The target is a bacterial protein with a PadR transcription regulator N-terminal domain, and its sequence is: MIPSGENWKTQIRKGYIELCVLLLIRAHTRIYGFDLIEKLSVSELAVKEGTLYPLLSRMTTDGLLSANWEMEAVKGHPRKFYSLTRAGNRALDEMVGEFERMVRTFERLAQAEKGTK

The starting binder is a nanobody (VHH): QVQLVESGGGLVQAGGSLRLSCAASGFTGSIVESHWYRQAPGKEREWVAAIDGYLGDTHYADSVKGRFTISRDNAKNTVYLQMNSLKPEDTAVYYCNVDAINGRVRLEDYWGQGTQVTVSA

The two are predicted to dock like this:
Amino acid sequence: MIPSGENWKTQIRKGYIELCVLLLIRAHTRIYGFDLIEKLSVSELAVKEGTLYPLLSRMTTDGLLSANWEMEAVKGHPRKFYSLTRAGNRALDEMVGEFERMVRTFERLAQAEKGTK
Amino acid sequence: QVQLVESGGGLVQAGGSLRLSCAASGFTGSIVESHWYRQAPGKEREWVAAIDGYLGDTHYADSVKGRFTISRDNAKNTVYLQMNSLKPEDTAVYYCNVDAINGRVRLEDYWGQGTQVTVSA
Repeated sequence: MIPSGENWKTQIRKGYIELCVLLLIRAHTRIYGFDLIEKLSVSELAVKEGTLYPLLSRMTTDGLLSANWEMEAVKGHPRKFYSLTRAGNRALDEMVGEFERMVRTFERLAQAEKGTK
Repeated sequence: QVQLVESGGGLVQAGGSLRLSCAASGFTGSIVESHWYRQAPGKEREWVAAIDGYLGDTHYADSVKGRFTISRDNAKNTVYLQMNSLKPEDTAVYYCNVDAINGRVRLEDYWGQGTQVTVSA
């Protein structure tokens, strides 16, 4: 079955969101899930909690993330923070490499198309 | 209109057990974390236990670790606190607290009215 334009965007966004989430977690060392929603929104990649939290749970179950309870003085109770595991860091490095290769391939194909005059 | 209603409190002798329930209603969004707090007469409110809304993993204050168990039933939208080996020091009003994103992109917390637990010597 040939996917529609909307289905194509949905599929490519899923993988891209996973890459961006891992990048943001690594950039902040450890982060609370709601703060991650805010960081994604500022990066113009708005993700609802109904999408983000199940994703975080799957990555934790898969061993890519570590989830740790940390006391937050202002609230007076702990919050669950996420960070990358060693396996998560390796997976992210592989994903970044693959994404960069895909970008280079796209650029070459796009340049070749224009070069046909 | 979000509401949290605690139940299951009462009078019990030291060494006994009680199970508290916190029934949540009126939520249209996602519960991120659920907590139990307690407040003894003349003391500040203290945190007791936490459960994650998605993974379901738990965390406890040192004073209750090994004796109390927090759990949830997502189908009933209810959080429980199983309290075993109760001590007179556990006597308090127990409060349910929920951190949730409810129809808006803003984290909000909600509180129940509390249920009294009294542990006699």

The site combines a helical surface, carrying target F34, E49, Y53, P54 and S57, with a strand region around W69, H77, P78, R79 and K80. Target Y32 lies in a loop, and K75 adds to the positive charge of R79 and K80. The nanobody starts out using all three CDRs, along with its framework residues Y37 and W47. Numbering is sequential along each chain and follows no antibody scheme.

All structures and outcomes here come from computational prediction, and none has been measured. Each trial makes a mutation in the template, meaning the best design so far, and is compared with it.

Trial 1 changes I to L at position 101 in CDR3, where the isoleucine rests against target F34 and E49. Predicted affinity falls, and the template keeps isoleucine. Leucine reaches the same residues, so the contacts do not explain the loss, though its different branching may fit this surface less well.

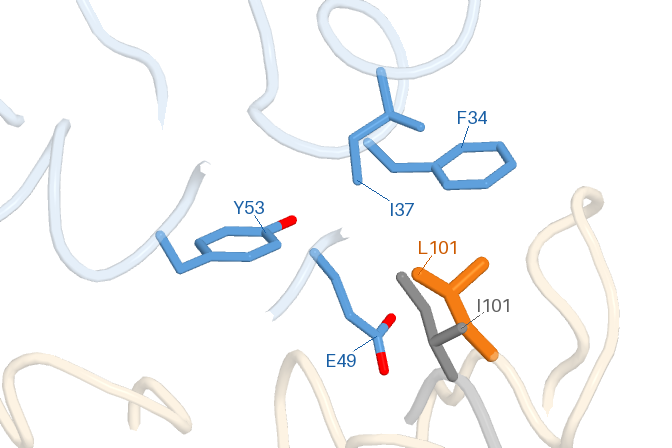
I to L at position 101, with the old side chain in gray, the new one in orange, and target F34, I37, E49 and Y53 in blue. Here and below, any dashes link polar atoms that lie close in one sampled model; the text follows the consensus of the predictions, so the two can differ.

Trial 2 changes I to F at position 51, a CDR2 residue that only grazes target W69. Predicted binding is essentially unchanged, and the mutation is not kept. The phenylalanine is just as peripheral, which suggests that extra bulk here adds little. Elsewhere, binder R106 gains contact with target F34, and binder D99 trades its links to target K75 and H77 for a hydrogen bond to Y32.

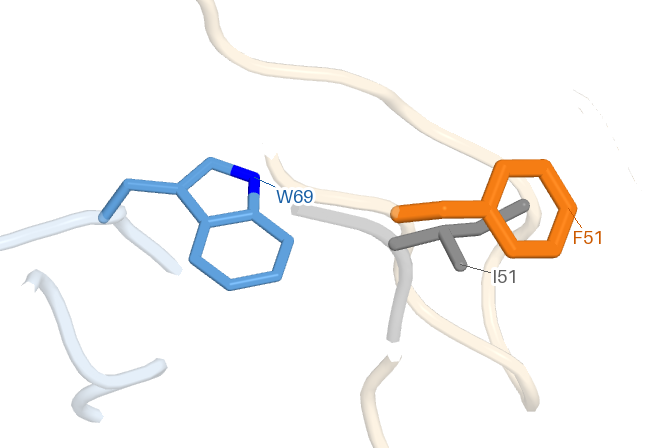
I to F at position 51, shown with target W69.

Trial 3 takes L to V at position 55 in CDR2, where the leucine lies against target S57 and T60. The two designs come out about level in the prediction, so leucine stays. The shorter valine holds on to S57 and loses T60, while binder S30 gains a hydrogen bond to target E49. Either the T60 contact is worth little or the new bond offsets its loss.

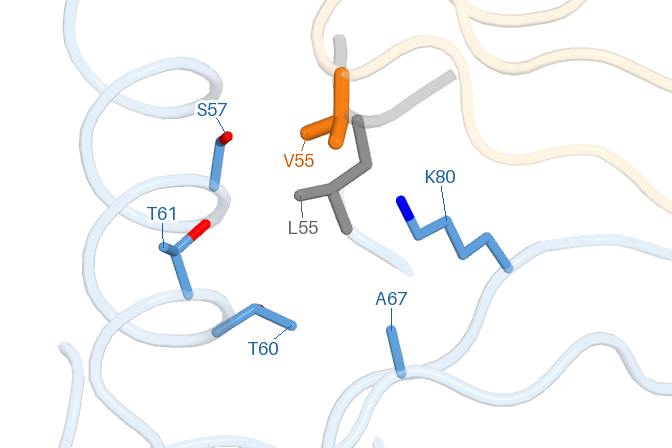
L to V at position 55, with target S57, T60, T61, A67 and K80.

Trial 4 changes V to I at position 32 in CDR1, where the valine touches target Y53. The modelled interface improves, and I32 enters the template. Isoleucine keeps the Y53 contact and binder S30 settles against target E49, although binder D52 and D57 lose their packing with target K80. The extra carbon probably fills the space beside the aromatic ring more completely.

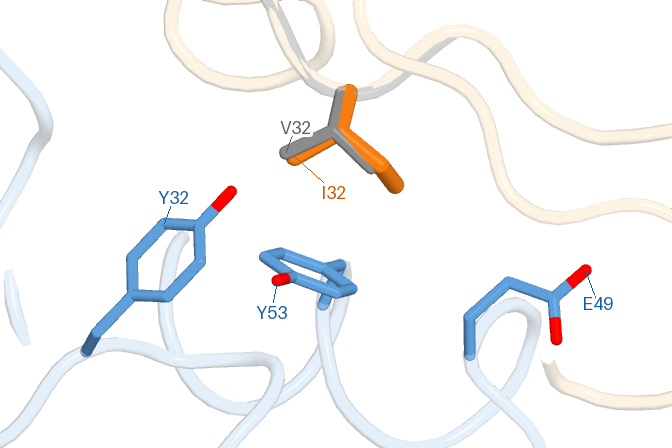
V to I at position 32, with target Y32, E49 and Y53.

Trial 5 changes L to R at position 107 in CDR3, where the leucine sits against target Y32 and F34. The mutation is predicted to impair binding and is dropped. Arginine still touches both rings and forms a salt bridge with target D35, but it also brings positive charge close to target K75 and R79. That repulsion, or the difficulty of fitting a longer side chain, may outweigh the bridge.

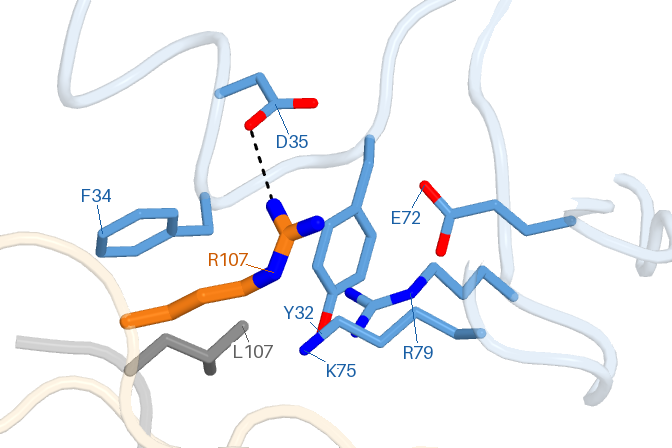
L to R at position 107, with target Y32, F34, D35, E72, K75 and R79.

Trial 6 repeats I to L at position 101, now with I32 in the template and with I101 still against target F34 and E49. It comes out behind in the prediction, and isoleucine remains. Leucine again keeps both partners, while binder S30 loses its packing with target E49 and binder D52 regains its packing with target K80. The same result in two backgrounds suggests that shape matters here as well as hydrophobicity.

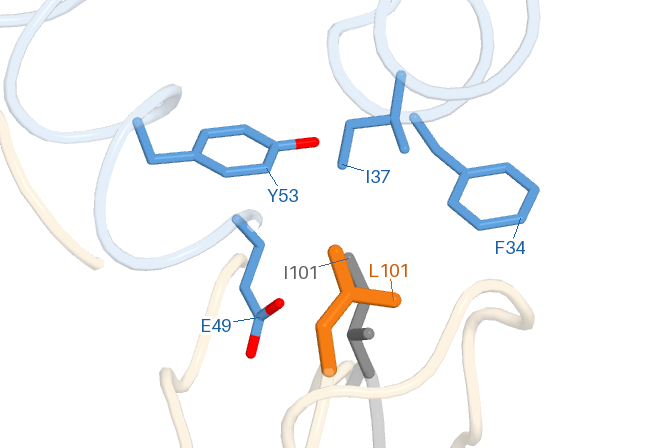
I to L at position 101, with target F34, I37, E49 and Y53.

Trial 7 changes L to W at position 107, replacing the leucine that contacts target Y32 and F34. The modelled interface deteriorates, so the template stands. Tryptophan loses Y32 and only brushes F34, despite the opportunity for aromatic stacking. Taken with the arginine result, this suggests that the position accommodates large side chains poorly.

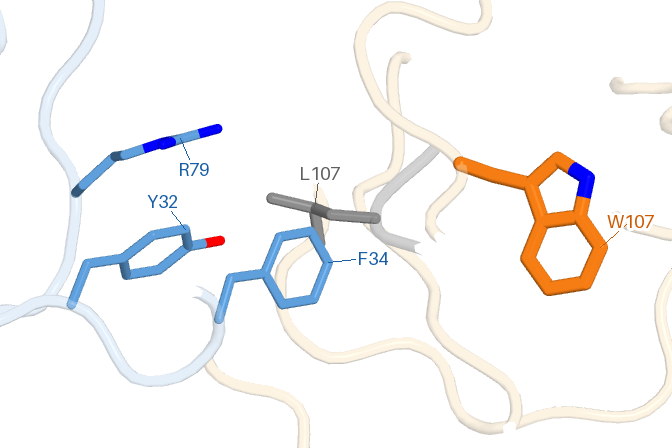
L to W at position 107, with target Y32, F34 and R79.

Trial 8 changes G to M at position 53 in CDR2, where the glycine has no consistent contact with the target. Predicted affinity rises, and M53 is carried forward. Methionine makes no consistent contact either, so the contacts offer no explanation. Replacing a flexible glycine might steady the loop between binder D52 and Y54, but that is conjecture.

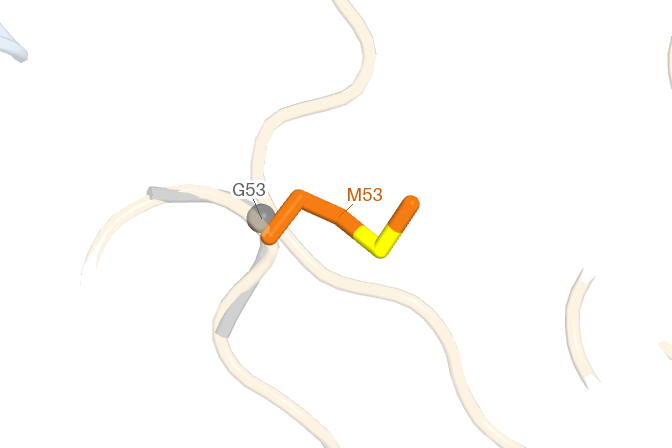
G to M at position 53, with no target residue near enough to be drawn.

Trial 9 takes D to Q at position 52 in CDR2, where the aspartate lies against target W69 and forms a salt bridge with K80. The mutation is computed to be unfavorable, and aspartate stays. Glutamine gives up both interactions and touches target Y53 instead. Binder E33 also loses its contact with target W69 and its hydrogen bond to the K80 backbone. The short, charged side chain seems both to pair with the lysine and to help hold neighboring contacts in register.

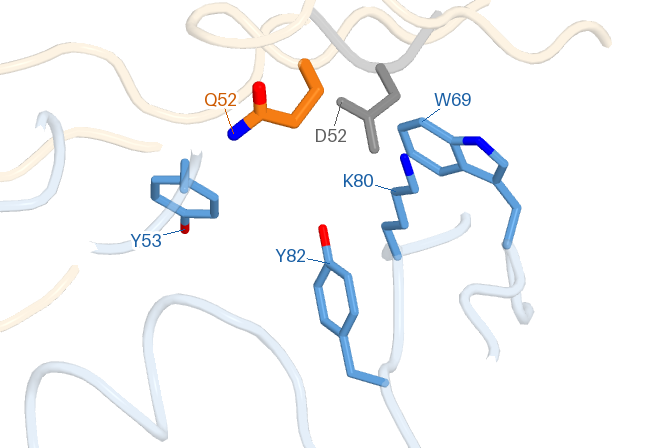
D to Q at position 52, with target Y53, W69, K80 and Y82.

Trial 10 revisits L to R at position 107 in the template that now carries M53, where the leucine still touches target Y32 and F34. Predicted affinity falls, and leucine is retained. Arginine keeps the aromatic contacts and this time bridges to target E72, but it again sits near K75 and R79. With either acidic partner, a salt bridge appears insufficient to pay for a long, positive side chain here.

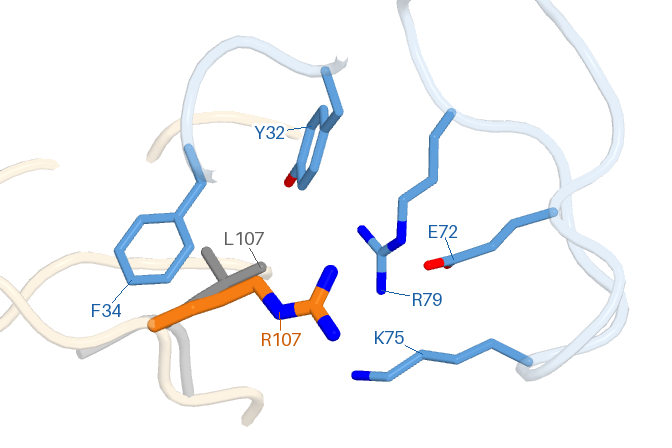
L to R at position 107, with target Y32, F34, E72, K75 and R79.

Trial 11 changes L to D at position 55, replacing the CDR2 leucine that rests on target S57 and T60. This is predicted to improve binding, and D55 joins the template. Aspartate exchanges those contacts for a salt bridge with target K80, and binder D52 packs against that lysine again. Since valine made little difference here, the likely gain is from the negative charge, which adds to binder D52 and D57 in an acidic cluster around K80.

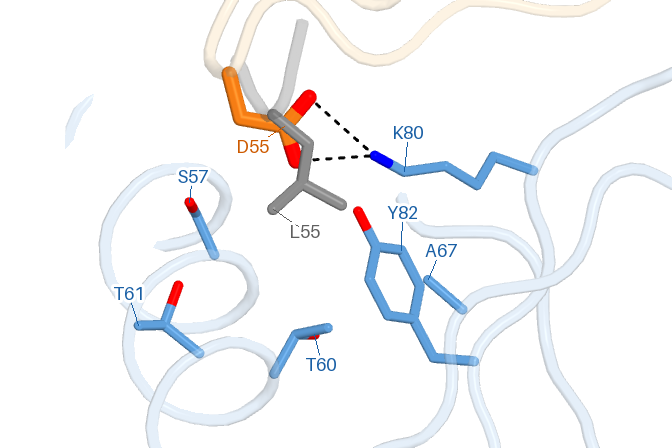
L to D at position 55, with target S57, T60, T61, A67, K80 and Y82.

Trial 12 changes D to E at position 99 in CDR3, where the aspartate now makes only glancing contact with target Y32, H77 and R79. The prediction hardly moves, and the template keeps aspartate. The longer glutamate forms salt bridges with target K75 and R79, and binder Y37 gains a hydrogen bond to the K75 backbone. The cost of desolvating the charges and ordering a longer side chain may cancel those gains.

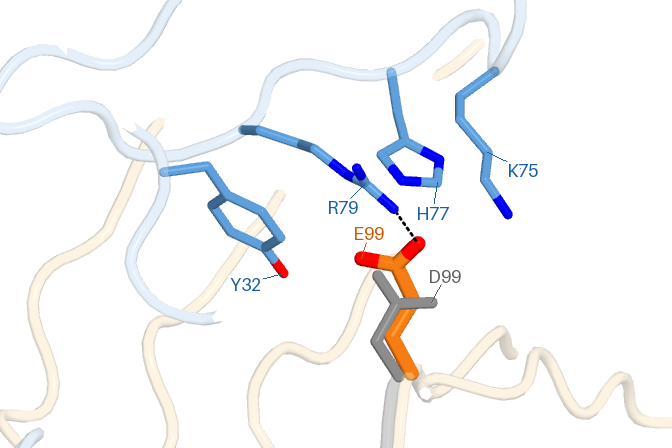
D to E at position 99, with target Y32, K75, H77 and R79.

Trial 13 changes T to E at position 58, a CDR2 residue at the fringe of target W69. Predicted affinity holds about steady, and the mutation is left out. Glutamate likewise only skims W69 and finds no positive partner, so added negative charge does not appear to help by itself.

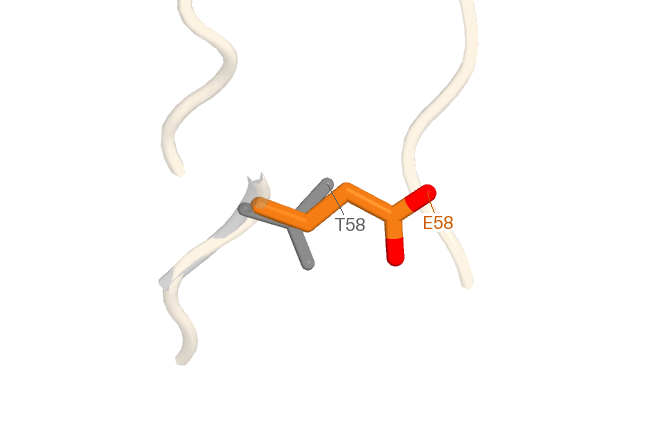
T to E at position 58, with no target residue close enough to appear.

Trial 14 takes D to G at position 99, removing the side chain that lightly touches target Y32, H77 and R79. The modelled interface deteriorates sharply, and aspartate stays. Glycine has no stable target contact, binder S30 and I32 lose their hold on target E49, and binder E108 picks up target H77. The aspartate's faint contacts do not account for so large a loss. Given that glutamate is tolerated, the position may need negative charge near the target's basic residues, or a side chain that restrains CDR3.

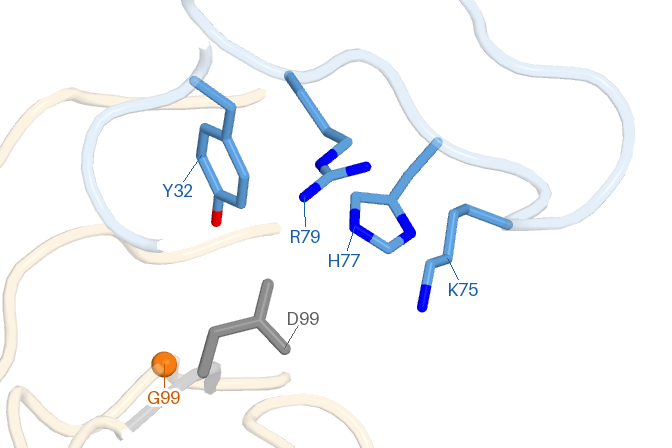
D to G at position 99, with target Y32, K75, H77 and R79.

Trial 15 changes R to G at position 104 in CDR3, where the arginine makes no lasting contact with the target. The mutant comes out ahead in the prediction and becomes the template. Glycine makes no lasting contact either, but binder I32 reaches target F34, binder Y54 reaches target S57, and binder Y37 hydrogen bonds to the target K75 backbone. Binder L107 meanwhile loses F34. The benefit seems indirect, perhaps from a loop that turns more easily or from less positive charge facing a partly basic site.

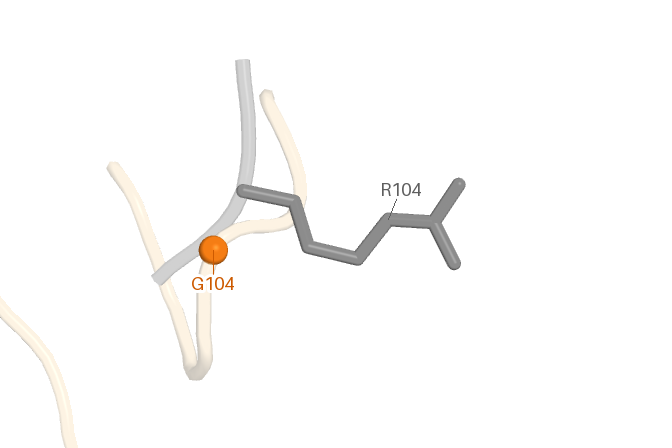
R to G at position 104, with no target residue within drawing distance.

Trial 16 changes A to Q at position 50 in CDR2, where the alanine's methyl group sits against target W69. Predicted affinity falls steeply, and alanine is kept. Glutamine leaves W69 for target P78, touching it and hydrogen bonding to its backbone. Binder E33 loses its contact with target Y32 and its bond to the K80 backbone, and binder D52 loses its packing with K80. The larger side chain probably crowds a close-fitting spot and displaces its neighbors.

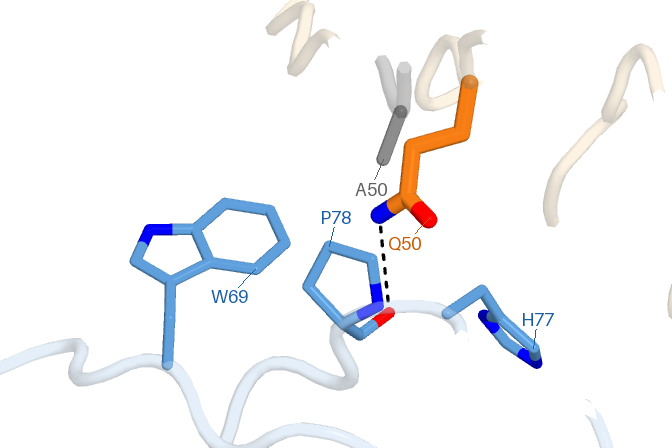
A to Q at position 50, with target W69, H77 and P78.

The best design overall is the one from trial 15. It carries V to I at position 32, G to M at position 53, L to D at position 55 and R to G at position 104. Its predicted binding is far better than that of the starting nanobody, and its interface is modelled with confidence.

Its sequence is: QVQLVESGGGLVQAGGSLRLSCAASGFTGSIIESHWYRQAPGKEREWVAAIDMYDGDTHYADSVKGRFTISRDNAKNTVYLQMNSLKPEDTAVYYCNVDAINGGVRLEDYWGQGTQVTVSA

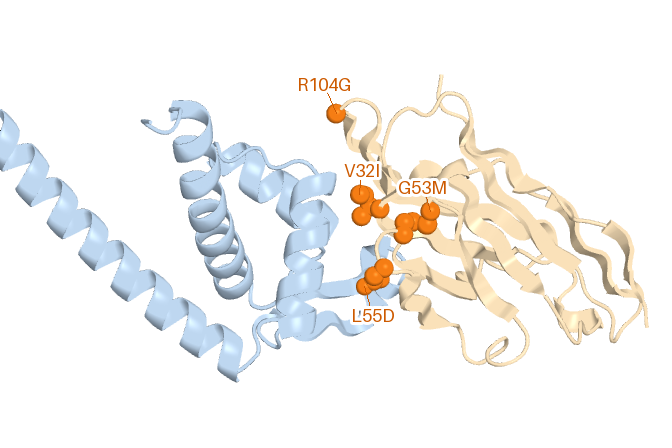
The whole final complex, with the target in pale blue, the binder in pale orange and the side chains that differ from the start as orange spheres.

Against this target, the predictions favor acidic side chains placed where they can meet its basic residues. Binder D52, D55 and D57 all form salt bridges with target K80, whose backbone is held by binder E33. In the final model binder D99 pairs with target R79, and binder E108 with K75 and R79. Position 99 accepts either acid, whereas an acid without a partner, as at position 58, brings no predicted gain. Positive charge has a place on the target's acidic patch, where binder R106 bridges to D35 and E38, although no trial tests that residue.

On the target's aromatic surfaces, the predictions favor nonpolar side chains of closely matched size: isoleucine at binder positions 32 and 101, against target Y53 and F34, and a small alanine at position 50, against W69. Leucine is preferred to arginine or tryptophan at position 107, even though it is not among the final contacts. Binder H35, Y37, W47 and H59 cover target H77, P78 and W69, and binder Y54 covers target Y53, P54 and S57, but none of these is varied. Away from direct contact, methionine at position 53 and glycine at position 104 are favored, possibly through loop shape.

The changes that the predictions disfavor most are glutamine at position 50 and glycine at position 99. They also argue against glutamine in place of the acid at position 52, leucine at position 101, and a bulky or positive side chain at position 107, even one that gains a salt bridge.